# Side-chain swaps in a nanobody against a bacterial urease-associated protein

The nanobody covers a surface of a bacterial urease-associated protein made of two helical patches and neighbouring loops. Each helical patch presents an aspartate beside hydrophobic side chains, while the loops offer a mix of polar groups and rings.

Target sequence: MQRYTPSRKDKMLELRPTCEHCNKGLPPESLEARICSYECTFCANCVNDILENVCPNCGGGFVPRPVRPAKNLKNDNFLGKNPASTKIKYRPVDLDAHALFAAAIKSIPAEKR

Starting nanobody sequence: QVQLQESGGGLVQPGGSLRLSCAASGFLFDKYYMSWVRQAPGEGREWVSDISPSGSKTFYADSVKGRFTIARDNVKNTLYLLMDSLKSDDTAVYYCARSYGPGPRTEQNYDHWGQGTQVTVSS

Backbone model:
Amino acid sequence: MQRYTPSRKDKMLELRPTCEHCNKGLPPESLEARICSYECTFCANCVNDILENVCPNCGGGFVPRPVRPAKNLKNDNFLGKNPASTKIKYRPVDLDAHALFAAAIKSIPAEKR
Amino acid sequence: QVQLQESGGGLVQPGGSLRLSCAASGFLFDKYYMSWVRQAPGEGREWVSDISPSGSKTFYADSVKGRFTIARDNVKNTLYLLMDSLKSDDTAVYYCARSYGPGPRTEQNYDHWGQGTQVTVSS
């Protein structure tokens, strides 16, 4: 009987290489990467200084991106087997438009949006 | 229509000081990082300094650190570069630029540029 094992790549957090707004490098060990619930990726400076903790795509808040282990600590679940994405998404936000969009949202705690 | 207009350049002796200004209009100035970028004759453009939207974070190229100060006035929509202890190597056209943030300081990180102001440091 042939065993079926679904692809893990289709269900795994994508570790994107750069901030969507400013293109800052965000390697997998970076503590500056932030993600929204739809996995849009921005650096901490952009989230805090210009996005005001409002995702331009969904309006939700951001959390720190977890770090994937560099060492094989258990079951091949590490960067050596599951490397970070090399796909650059560089889509700078129109901050005039974002300021208007975020104006009513930013004062609402993220869990109540 | 985003507009950036630099002023304050000129001829100065080594060790002298200048203050550059950049008047901004046509966008929400206090929502953007702003940058100074310079270009010496026959050279590529060189990043000089960034400032965050509120002015709370500033960044400098190693070549100007300790001698130049970036500042902004969000009421007057004006960006400044205070240049002290000027050297001949500081001779360049200085550009005000609207930037996306403190990412790579390449031309793709800036979406609008002023026309530049000439700074010449010579004895």
């Amino acid at each position: 009987m042939q065993r079926y094992t679904p692809s893990r790549k289709d269900k795994m957090l994508e570790l994107r290489p750069t901030c969507e707004h400013c293109n800052k490098g965000l390697p997998p060990e970076s503590l500056e990467a932030r993600i929204c619930s739809y996995e849009c990726t921005f650096c901490a400076n952009c989230v805090n200084d210009i996005l005001e903790n409002v995702c331009p795509n969904c309006g939700g808040g951001f959390v720190p991106r977890p770090v994937r282990p560099a060492k094989n600590l258990k079951n091949d679940n590490f960067l050596g087997k599951n490397p970070a994405s090399t796909k650059i998404k560089y889509r700078p936000v129109d901050l005039d438009a974002h300021a208007l969009f975020a104006a009513a949202i930013k004062s609402i705690p993220a869990e109540k949006r | 229509q985003v507009q950036l207009q630099e002023s304050g350049g000129g001829l100065v002796q080594p060790g002298g000081s200048l203050r550059l200004s950049c008047a901004a209009s046509g966008f929400l100035f206090d929502k953007y990082y702003m940058s100074w970028v310079r270009q010496a004759p026959g050279e590529g453009r060189e990043w000089v300094s960034d400032i965050s939207p509120s002015g709370s974070k500033t960044f400098y190229a190693d070549s100007v650190k300790g001698r130049f100060t970036i500042a902004r006035d969000n009421v007057k929509n004006t960006l400044y570069l205070l240049m002290d202890s000027l050297k001949s190597d500081d001779t360049a056209v200085y550009y005000c630029a609207r930037s996306y943030g403190p990412g790579p300081r390449t031309e793709q990180n800036y979406d609008h540029w002023g026309q530049g102001t000439q700074v010449t440091v010579s004895s």

Residues are numbered sequentially along each chain, not by an antibody scheme. All structures and binding effects described here are computed, not measured in a laboratory.

In the starting model, L28 and Y32 of the binder's CDR1 meet the target helix around D96. Binder Y33, with P53 and K57 of CDR2, covers the helix around target D49. CDR3 lies across the loops, where binder Y100 rests against target H21, C22, Y90 and P92. Every swap is in the binder, and each candidate is compared with the parent sequence, the best design up to that point.

## 1. S52N/Y100N/G103Q

S52N/Y100N/G103Q greatly reduces predicted binding. Binder S52 and G103 only graze the target, so the likeliest cost is replacing the broad Y100 ring, which sits against the target loops, with a small amide. The candidate has no reliable bound model to confirm this.

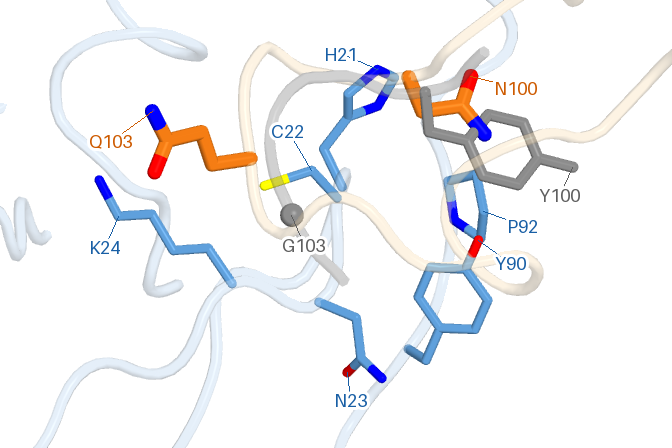
Y100N and G103Q near target H21, C22, N23, K24, Y90 and P92, with old side chains gray, new ones orange and target residues blue. Each close-up shows one of several predicted models, with close polar atoms joined by dashes; the text follows the consensus of the predictions, so the two can differ.

## 2. K57R/Y100R

With K57R/Y100R, predicted binding is sharply reduced. In the parent sequence, K57 forms a salt bridge with target D49 and a hydrogen bond with target N45. Arginine keeps that charge but changes its geometry, while the second swap removes an aromatic ring. The new contacts are uncertain, and this candidate alone cannot separate the two effects.

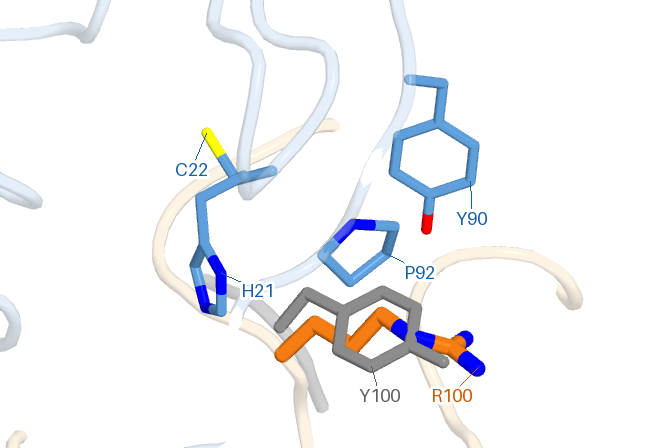
Y100R beside target H21, C22, Y90 and P92.

## 3. Y100R

Y100R alone improves predicted binding. Arginine retains the backbone hydrogen bond to target H21 and still lies against H21 and P92. It gives up packing with target C22 and Y90 but hydrogen-bonds to Y90, suggesting that a long side chain with a polar tip suits these loops. The comparison also implicates K57R in the previous loss. Y100R is carried forward.

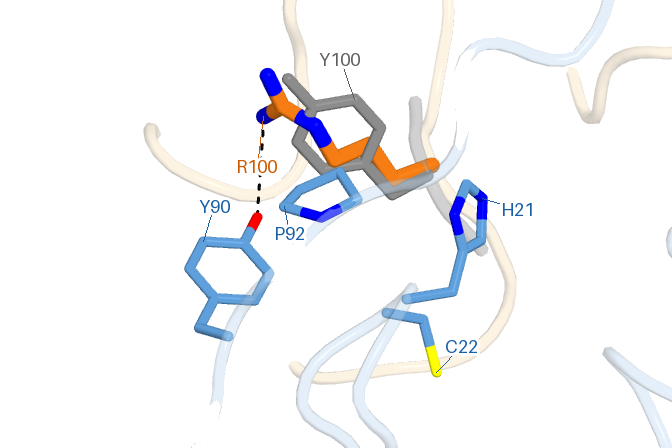
Y100R among target H21, C22, Y90 and P92.

## 4. Y32N/R100L

Predicted binding is much reduced by Y32N/R100L. Binder Y32 lies against target L95 and D96 and hydrogen-bonds to the latter, a reach that asparagine probably lacks. Leucine cannot reproduce the arginine's bond to target Y90. Either loss could explain why the complex is poorly defined.

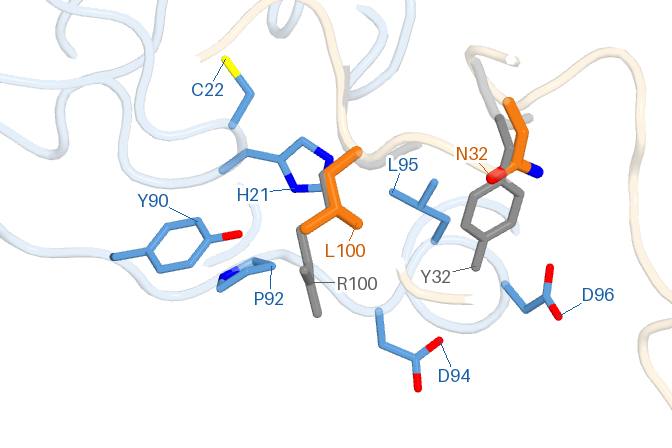
R100L and Y32N with target H21, Y90, P92, L95 and D96.

## 5. P53I/R100K

P53I/R100K strongly reduces predicted binding. Isoleucine replaces a rigid CDR2 proline resting on target D49. Lysine preserves the charge of binder R100 but lacks its flat guanidinium group. Charge alone may be insufficient there, although the paired swap and the lack of a dependable structure leave this open.

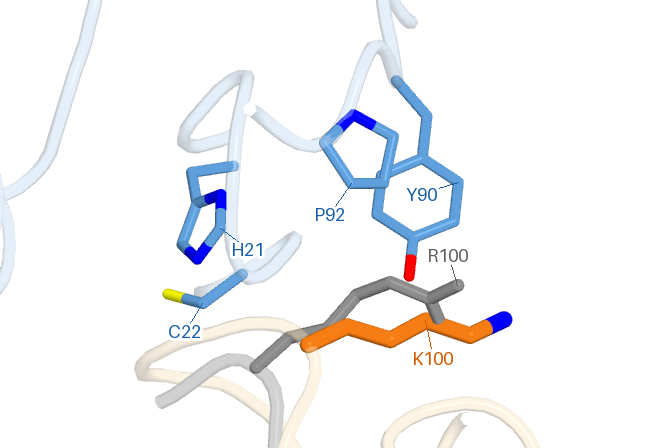
R100K laid onto the parent's pose, near target H21, C22, Y90 and P92.

## 6. P102G

The single swap P102G leaves predicted binding greatly reduced. Binder P102 sits against target C22 and N45. Glycine removes that contact surface and frees the backbone, so lost packing, a looser CDR3 or both plausibly explain why the nanobody cannot be placed reliably.

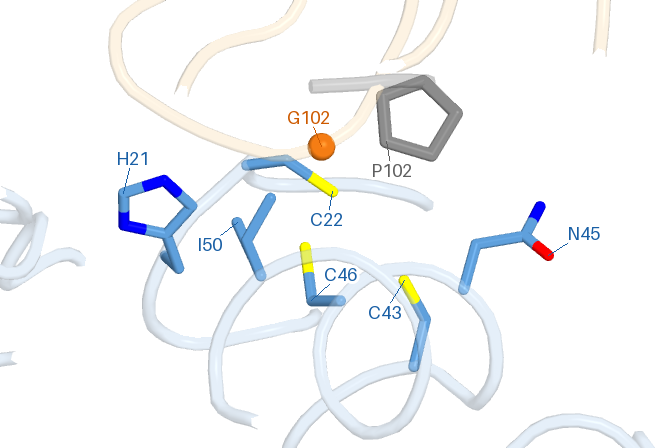
P102G superimposed on the parent's pose, with target C22, C43, N45 and C46.

## 7. L28F/P104V

Predicted binding is improved by L28F/P104V. Binder F28 keeps the backbone hydrogen bond and packing with target D96, and its ring extends to A99 and L100 on the same helix. Binder V104 maintains contact with target N23 and adds K24. Wider nonpolar coverage is a reasonable explanation, though neither swap is isolated. Both enter the parent sequence.

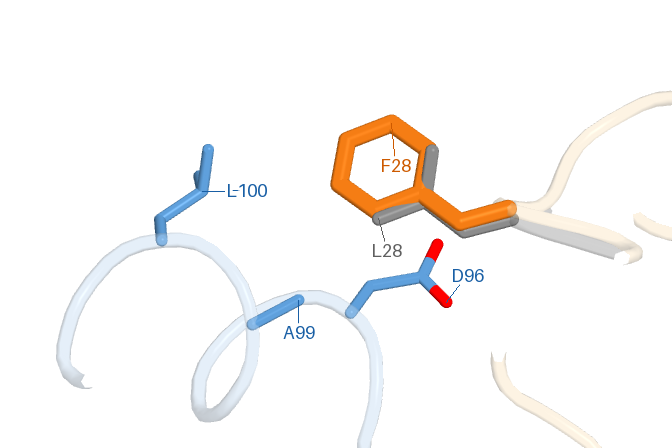
L28F beside target D96, A99 and L100.

## 8. F28L/V104A/Q108E

F28L/V104A/Q108E reduces predicted binding. Leucine no longer reaches target A99 and L100, and alanine loses target K24. Backbone hydrogen bonds appear between binder A104 and target C22 and between binder E108 and target Y90, but they apparently do not repay the lost packing. The parent sequence stands.

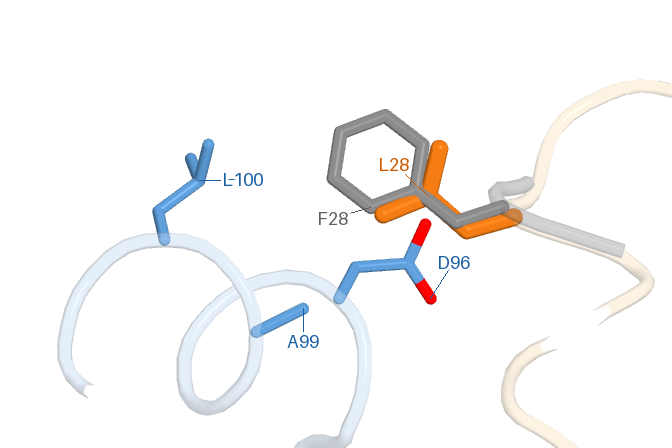
F28L next to target D96, A99 and L100.

## 9. G26Y/Y33F

For G26Y/Y33F, predicted binding is heavily reduced. Phenylalanine lacks the hydroxyl with which binder Y33 can hydrogen-bond to target D49. Binder G26 only skims target D96, and tyrosine there could crowd the edge or reshape CDR1. With no well-defined complex, both explanations remain possible.

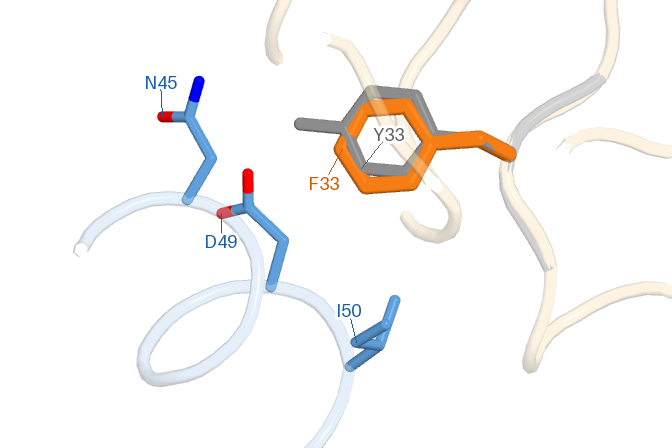
Y33F laid onto the parent's pose, near target N45, D49 and I50.

## 10. S52K/S99A/P102F

S52K/S99A/P102F improves predicted binding. Whereas serine hardly reaches target D49, binder K52 lies along it, forms a salt bridge with it and hydrogen-bonds to target N45. Binder F102 rests on N45 as proline does, and position 99 makes no persistent target contact with either side chain.

Elsewhere, binder Y33 gains a hydrogen bond to the backbone of target N45, while binder V104 and Q108 settle against target C22 and Y90, respectively. Binder P53 loses target I50, and binder K57 gives up its packing and salt bridge with D49. K52 thus seems to take over the pairing with this aspartate, but credit belongs to the swaps as a group. All three are carried forward.

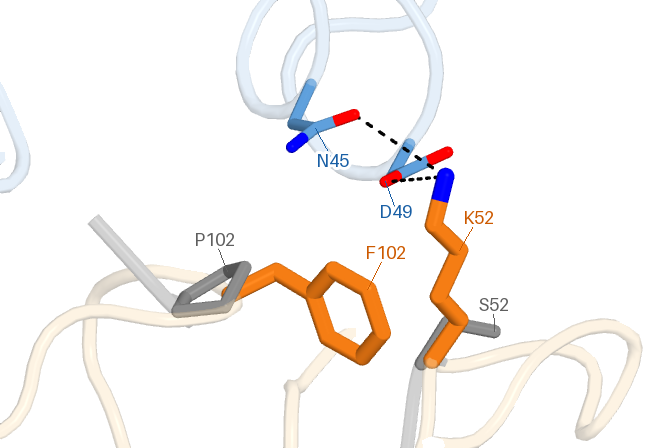
S52K and P102F with target N45 and D49.

## 11. Y32W/R100M/F102Y

Predicted binding is sharply reduced with Y32W/R100M/F102Y. Tryptophan changes the size and hydrogen-bonding pattern of the ring facing target D96, methionine lacks a donor for target Y90, and tyrosine adds a hydroxyl near target N45. The model is too uncertain to show which matters most.

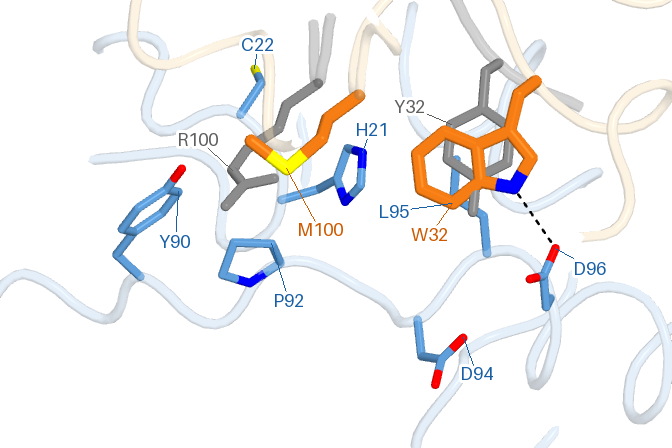
R100M and Y32W near target C22, Y90, P92, L95 and D96.

## 12. F27W/Y33R/F102V

F27W/Y33R/F102V greatly reduces predicted binding. Arginine could in principle pair with target D49, but it replaces a ring that covers target D49 and I50. Valine offers less surface to target N45, while binder F27 is peripheral to the interface. No trustworthy arrangement emerges, so lost aromatic packing is only a likely cause.

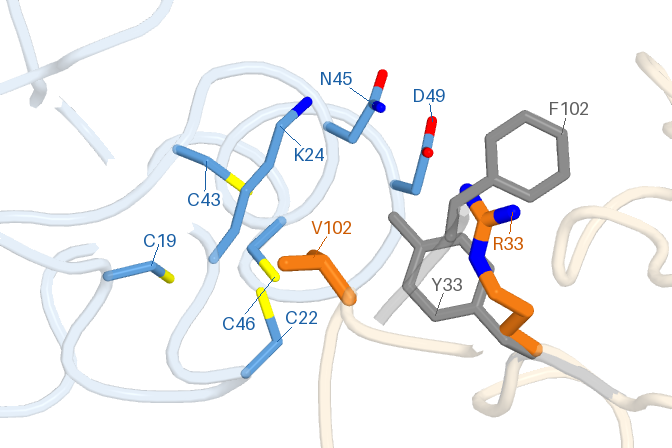
Y33R and F102V overlaid on the parent's pose, with target C22, N45, C46 and D49.

## 13. K52S/F102D/V104P

After K52S/F102D/V104P, predicted binding is much reduced. Serine cannot form the salt bridge to target D49, and proline replaces the valine against target C22 and K24. Aspartate at binder position 102 brings negative charge toward an already acidic helix. Poorer charge matching may contribute, although the new contacts are unresolved.

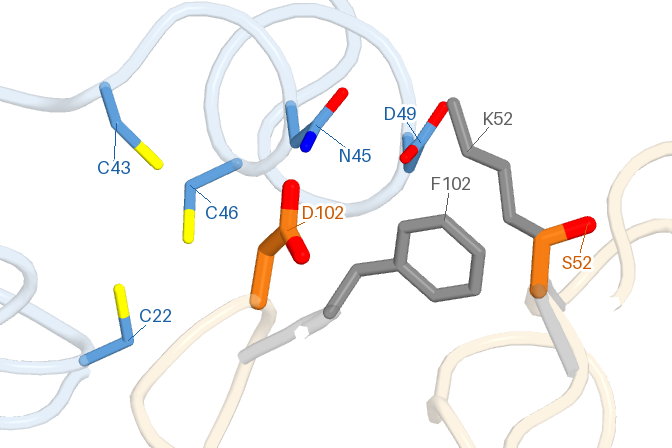
F102D and K52S laid onto the parent's pose, near target C22, N45, C46 and D49.

## 14. R100Y

The reversion R100Y strongly reduces predicted binding. In the parent sequence, R100 lies against target C22 and P92 and hydrogen-bonds to target Y90. Tyrosine supports a defined complex in the starting design but not here. This agrees with candidate 3 and suggests that the intervening swaps make the interface more dependent on arginine.

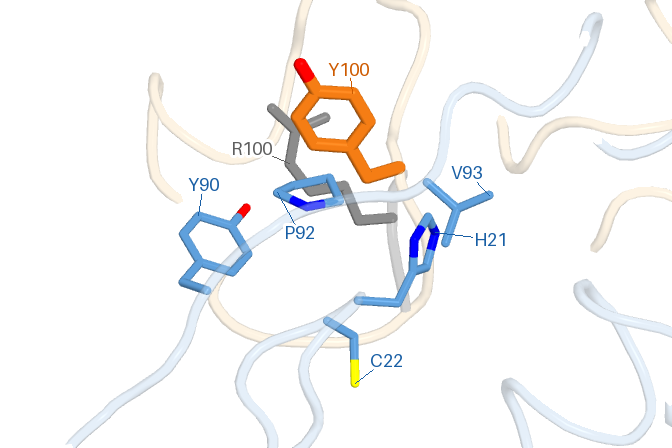
R100Y beside target H21, C22, Y90, P92 and V93.

## 15. F28W/K31Q/R100W

Predicted binding is heavily reduced by F28W/K31Q/R100W. Glutamine removes a positive charge near target K106, but also the salt bridge that binder K31 makes with target E52 in the parent sequence. The tryptophans add bulk at the target's D96 helix and Y90 loop. Placement is unreliable, and losing the arginine may be enough to explain the result.

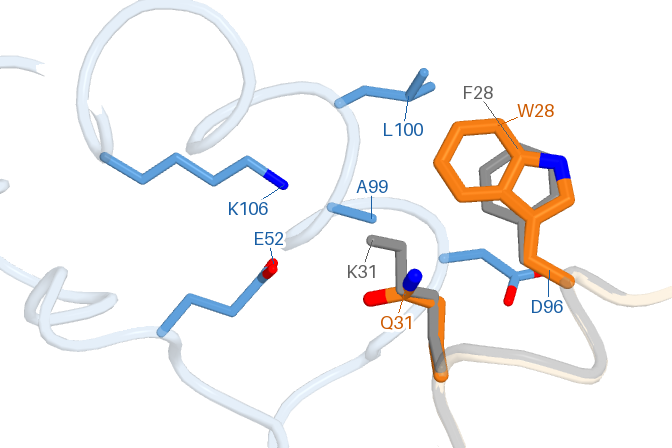
K31Q and F28W superimposed on the parent's pose, with target E52, D96, A99, L100 and K106.

## 16. F28L/Y32V/R100K

F28L/Y32V/R100K leaves predicted binding sharply reduced. Both binder rings around target D96 give way to smaller aliphatic groups, and valine has no hydroxyl to offer the aspartate. Lysine at position 100 again accompanies an ill-defined complex, but the other swaps obscure its own effect.

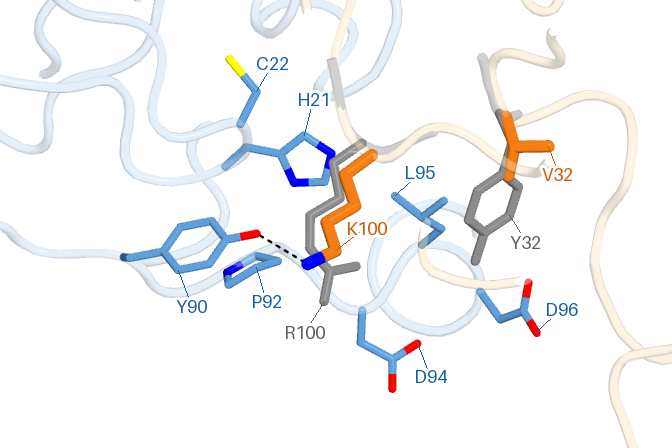
R100K and Y32V with target H21, Y90, P92, L95 and D96.

## 17. G101A/F102Q

With G101A/F102Q, predicted binding is greatly reduced. Binder G101 only brushes target C22, but may allow a backbone shape that alanine disfavors. Glutamine replaces the ring on target N45 with a flexible polar group. Neither explanation can be checked, because the bound arrangement is uncertain.

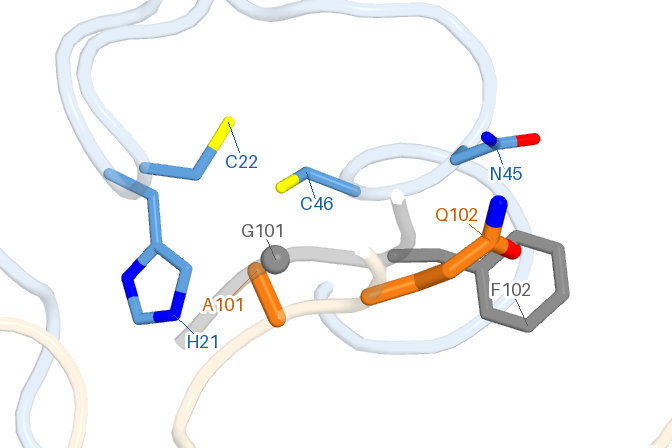
G101A and F102Q near target H21, C22, N45 and C46.

## 18. F28L/F102P/Q108E

F28L/F102P/Q108E strongly reduces predicted binding. Leucine again loses target A99 and L100. Glutamate trades a hydrogen bond to target N23 and packing with target Y90 for a backbone bond to Y90. Proline touches target C22 and C46 as well as N45, yet hydrogen bonds disappear elsewhere: from binder Y32 to the target D96 backbone, and from binder Y33 and K52 to target N45. Together, the swaps appear to loosen the fit well beyond their own positions.

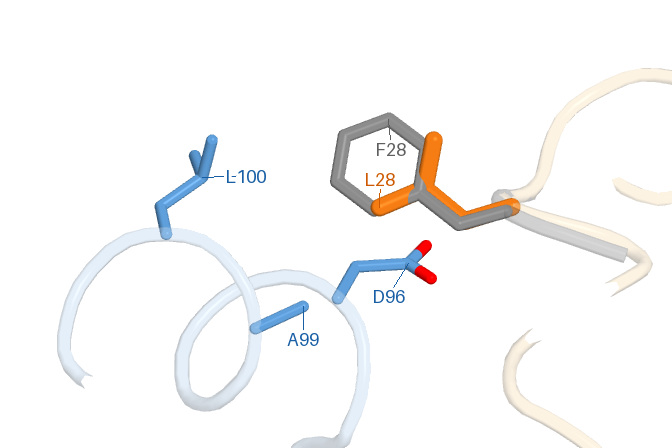
F28L alongside target D96, A99 and L100.

## 19. Y33F/P53S/F102H

Predicted binding is much reduced for Y33F/P53S/F102H. All three positions face the target helix bearing N45 and D49. The swaps remove a hydrogen-bonding hydroxyl, relax CDR2 and put a smaller, more polar ring in CDR3. Any of these could account for the lack of a dependable bound model.

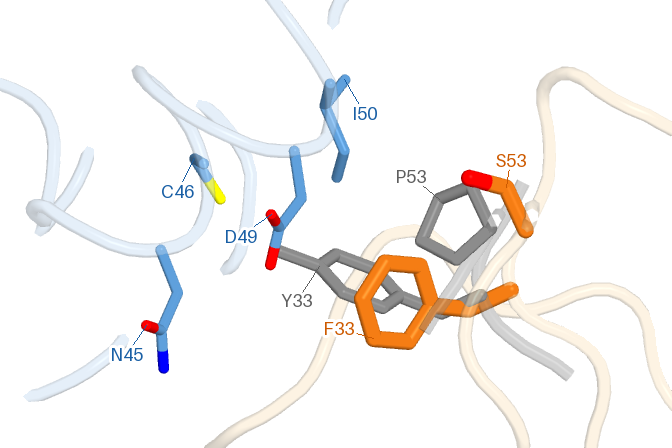
Y33F and P53S with target N45, C46, D49 and I50.

## The resulting design and what the predictions favor

Candidate 10 is the best design overall, carrying L28F/S52K/S99A/Y100R/P102F/P104V. Its predicted binding is greatly improved over the start, and its interface is modelled with confidence.

Final nanobody sequence: QVQLQESGGGLVQPGGSLRLSCAASGFFFDKYYMSWVRQAPGEGREWVSDIKPSGSKTFYADSVKGRFTIARDNVKNTLYLLMDSLKSDDTAVYYCARARGFGVRTEQNYDHWGQGTQVTVSS

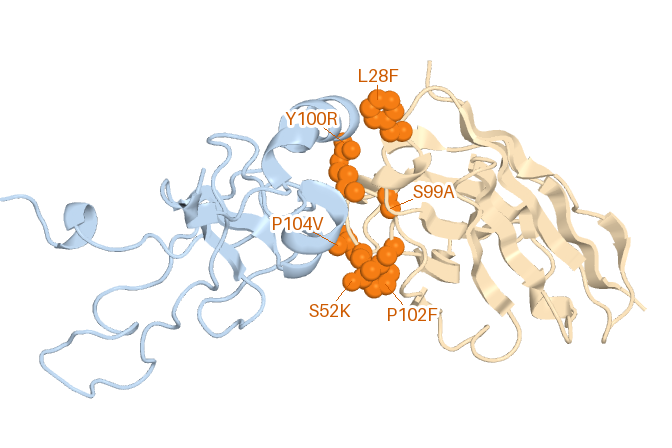
The whole final complex, with the target pale blue, the binder pale orange and side chains that differ from the start as orange spheres.

At the target loops, the predictions favor arginine at binder position 100, where it combines packing with a hydrogen bond to target Y90. Single swaps in both directions support it over tyrosine. Binder V104 and Q108 extend this coverage with a small hydrophobic group and a neutral amide.

At the target helices, the favored pattern combines aromatic packing with polar partners for each aspartate. Binder F28 and Y32 surround target D96, with the phenylalanine reaching A99 and L100. Binder Y33 and K52 supply a hydroxyl and a positive charge to target N45 and D49, flanked by binder P53 and F102. These preferences rest on grouped swaps and are less certain individually.

The predictions argue most directly against glycine at binder position 102, arginine at 57 and a return to tyrosine at 100. More tentatively, they disfavor shrinking binder F28, replacing Y32 or Y33, and placing acidic side chains at 102 or 108. Keeping a charge or a ring is no guarantee of keeping predicted binding, since this surface appears to select for reach and hydrogen-bond geometry as well.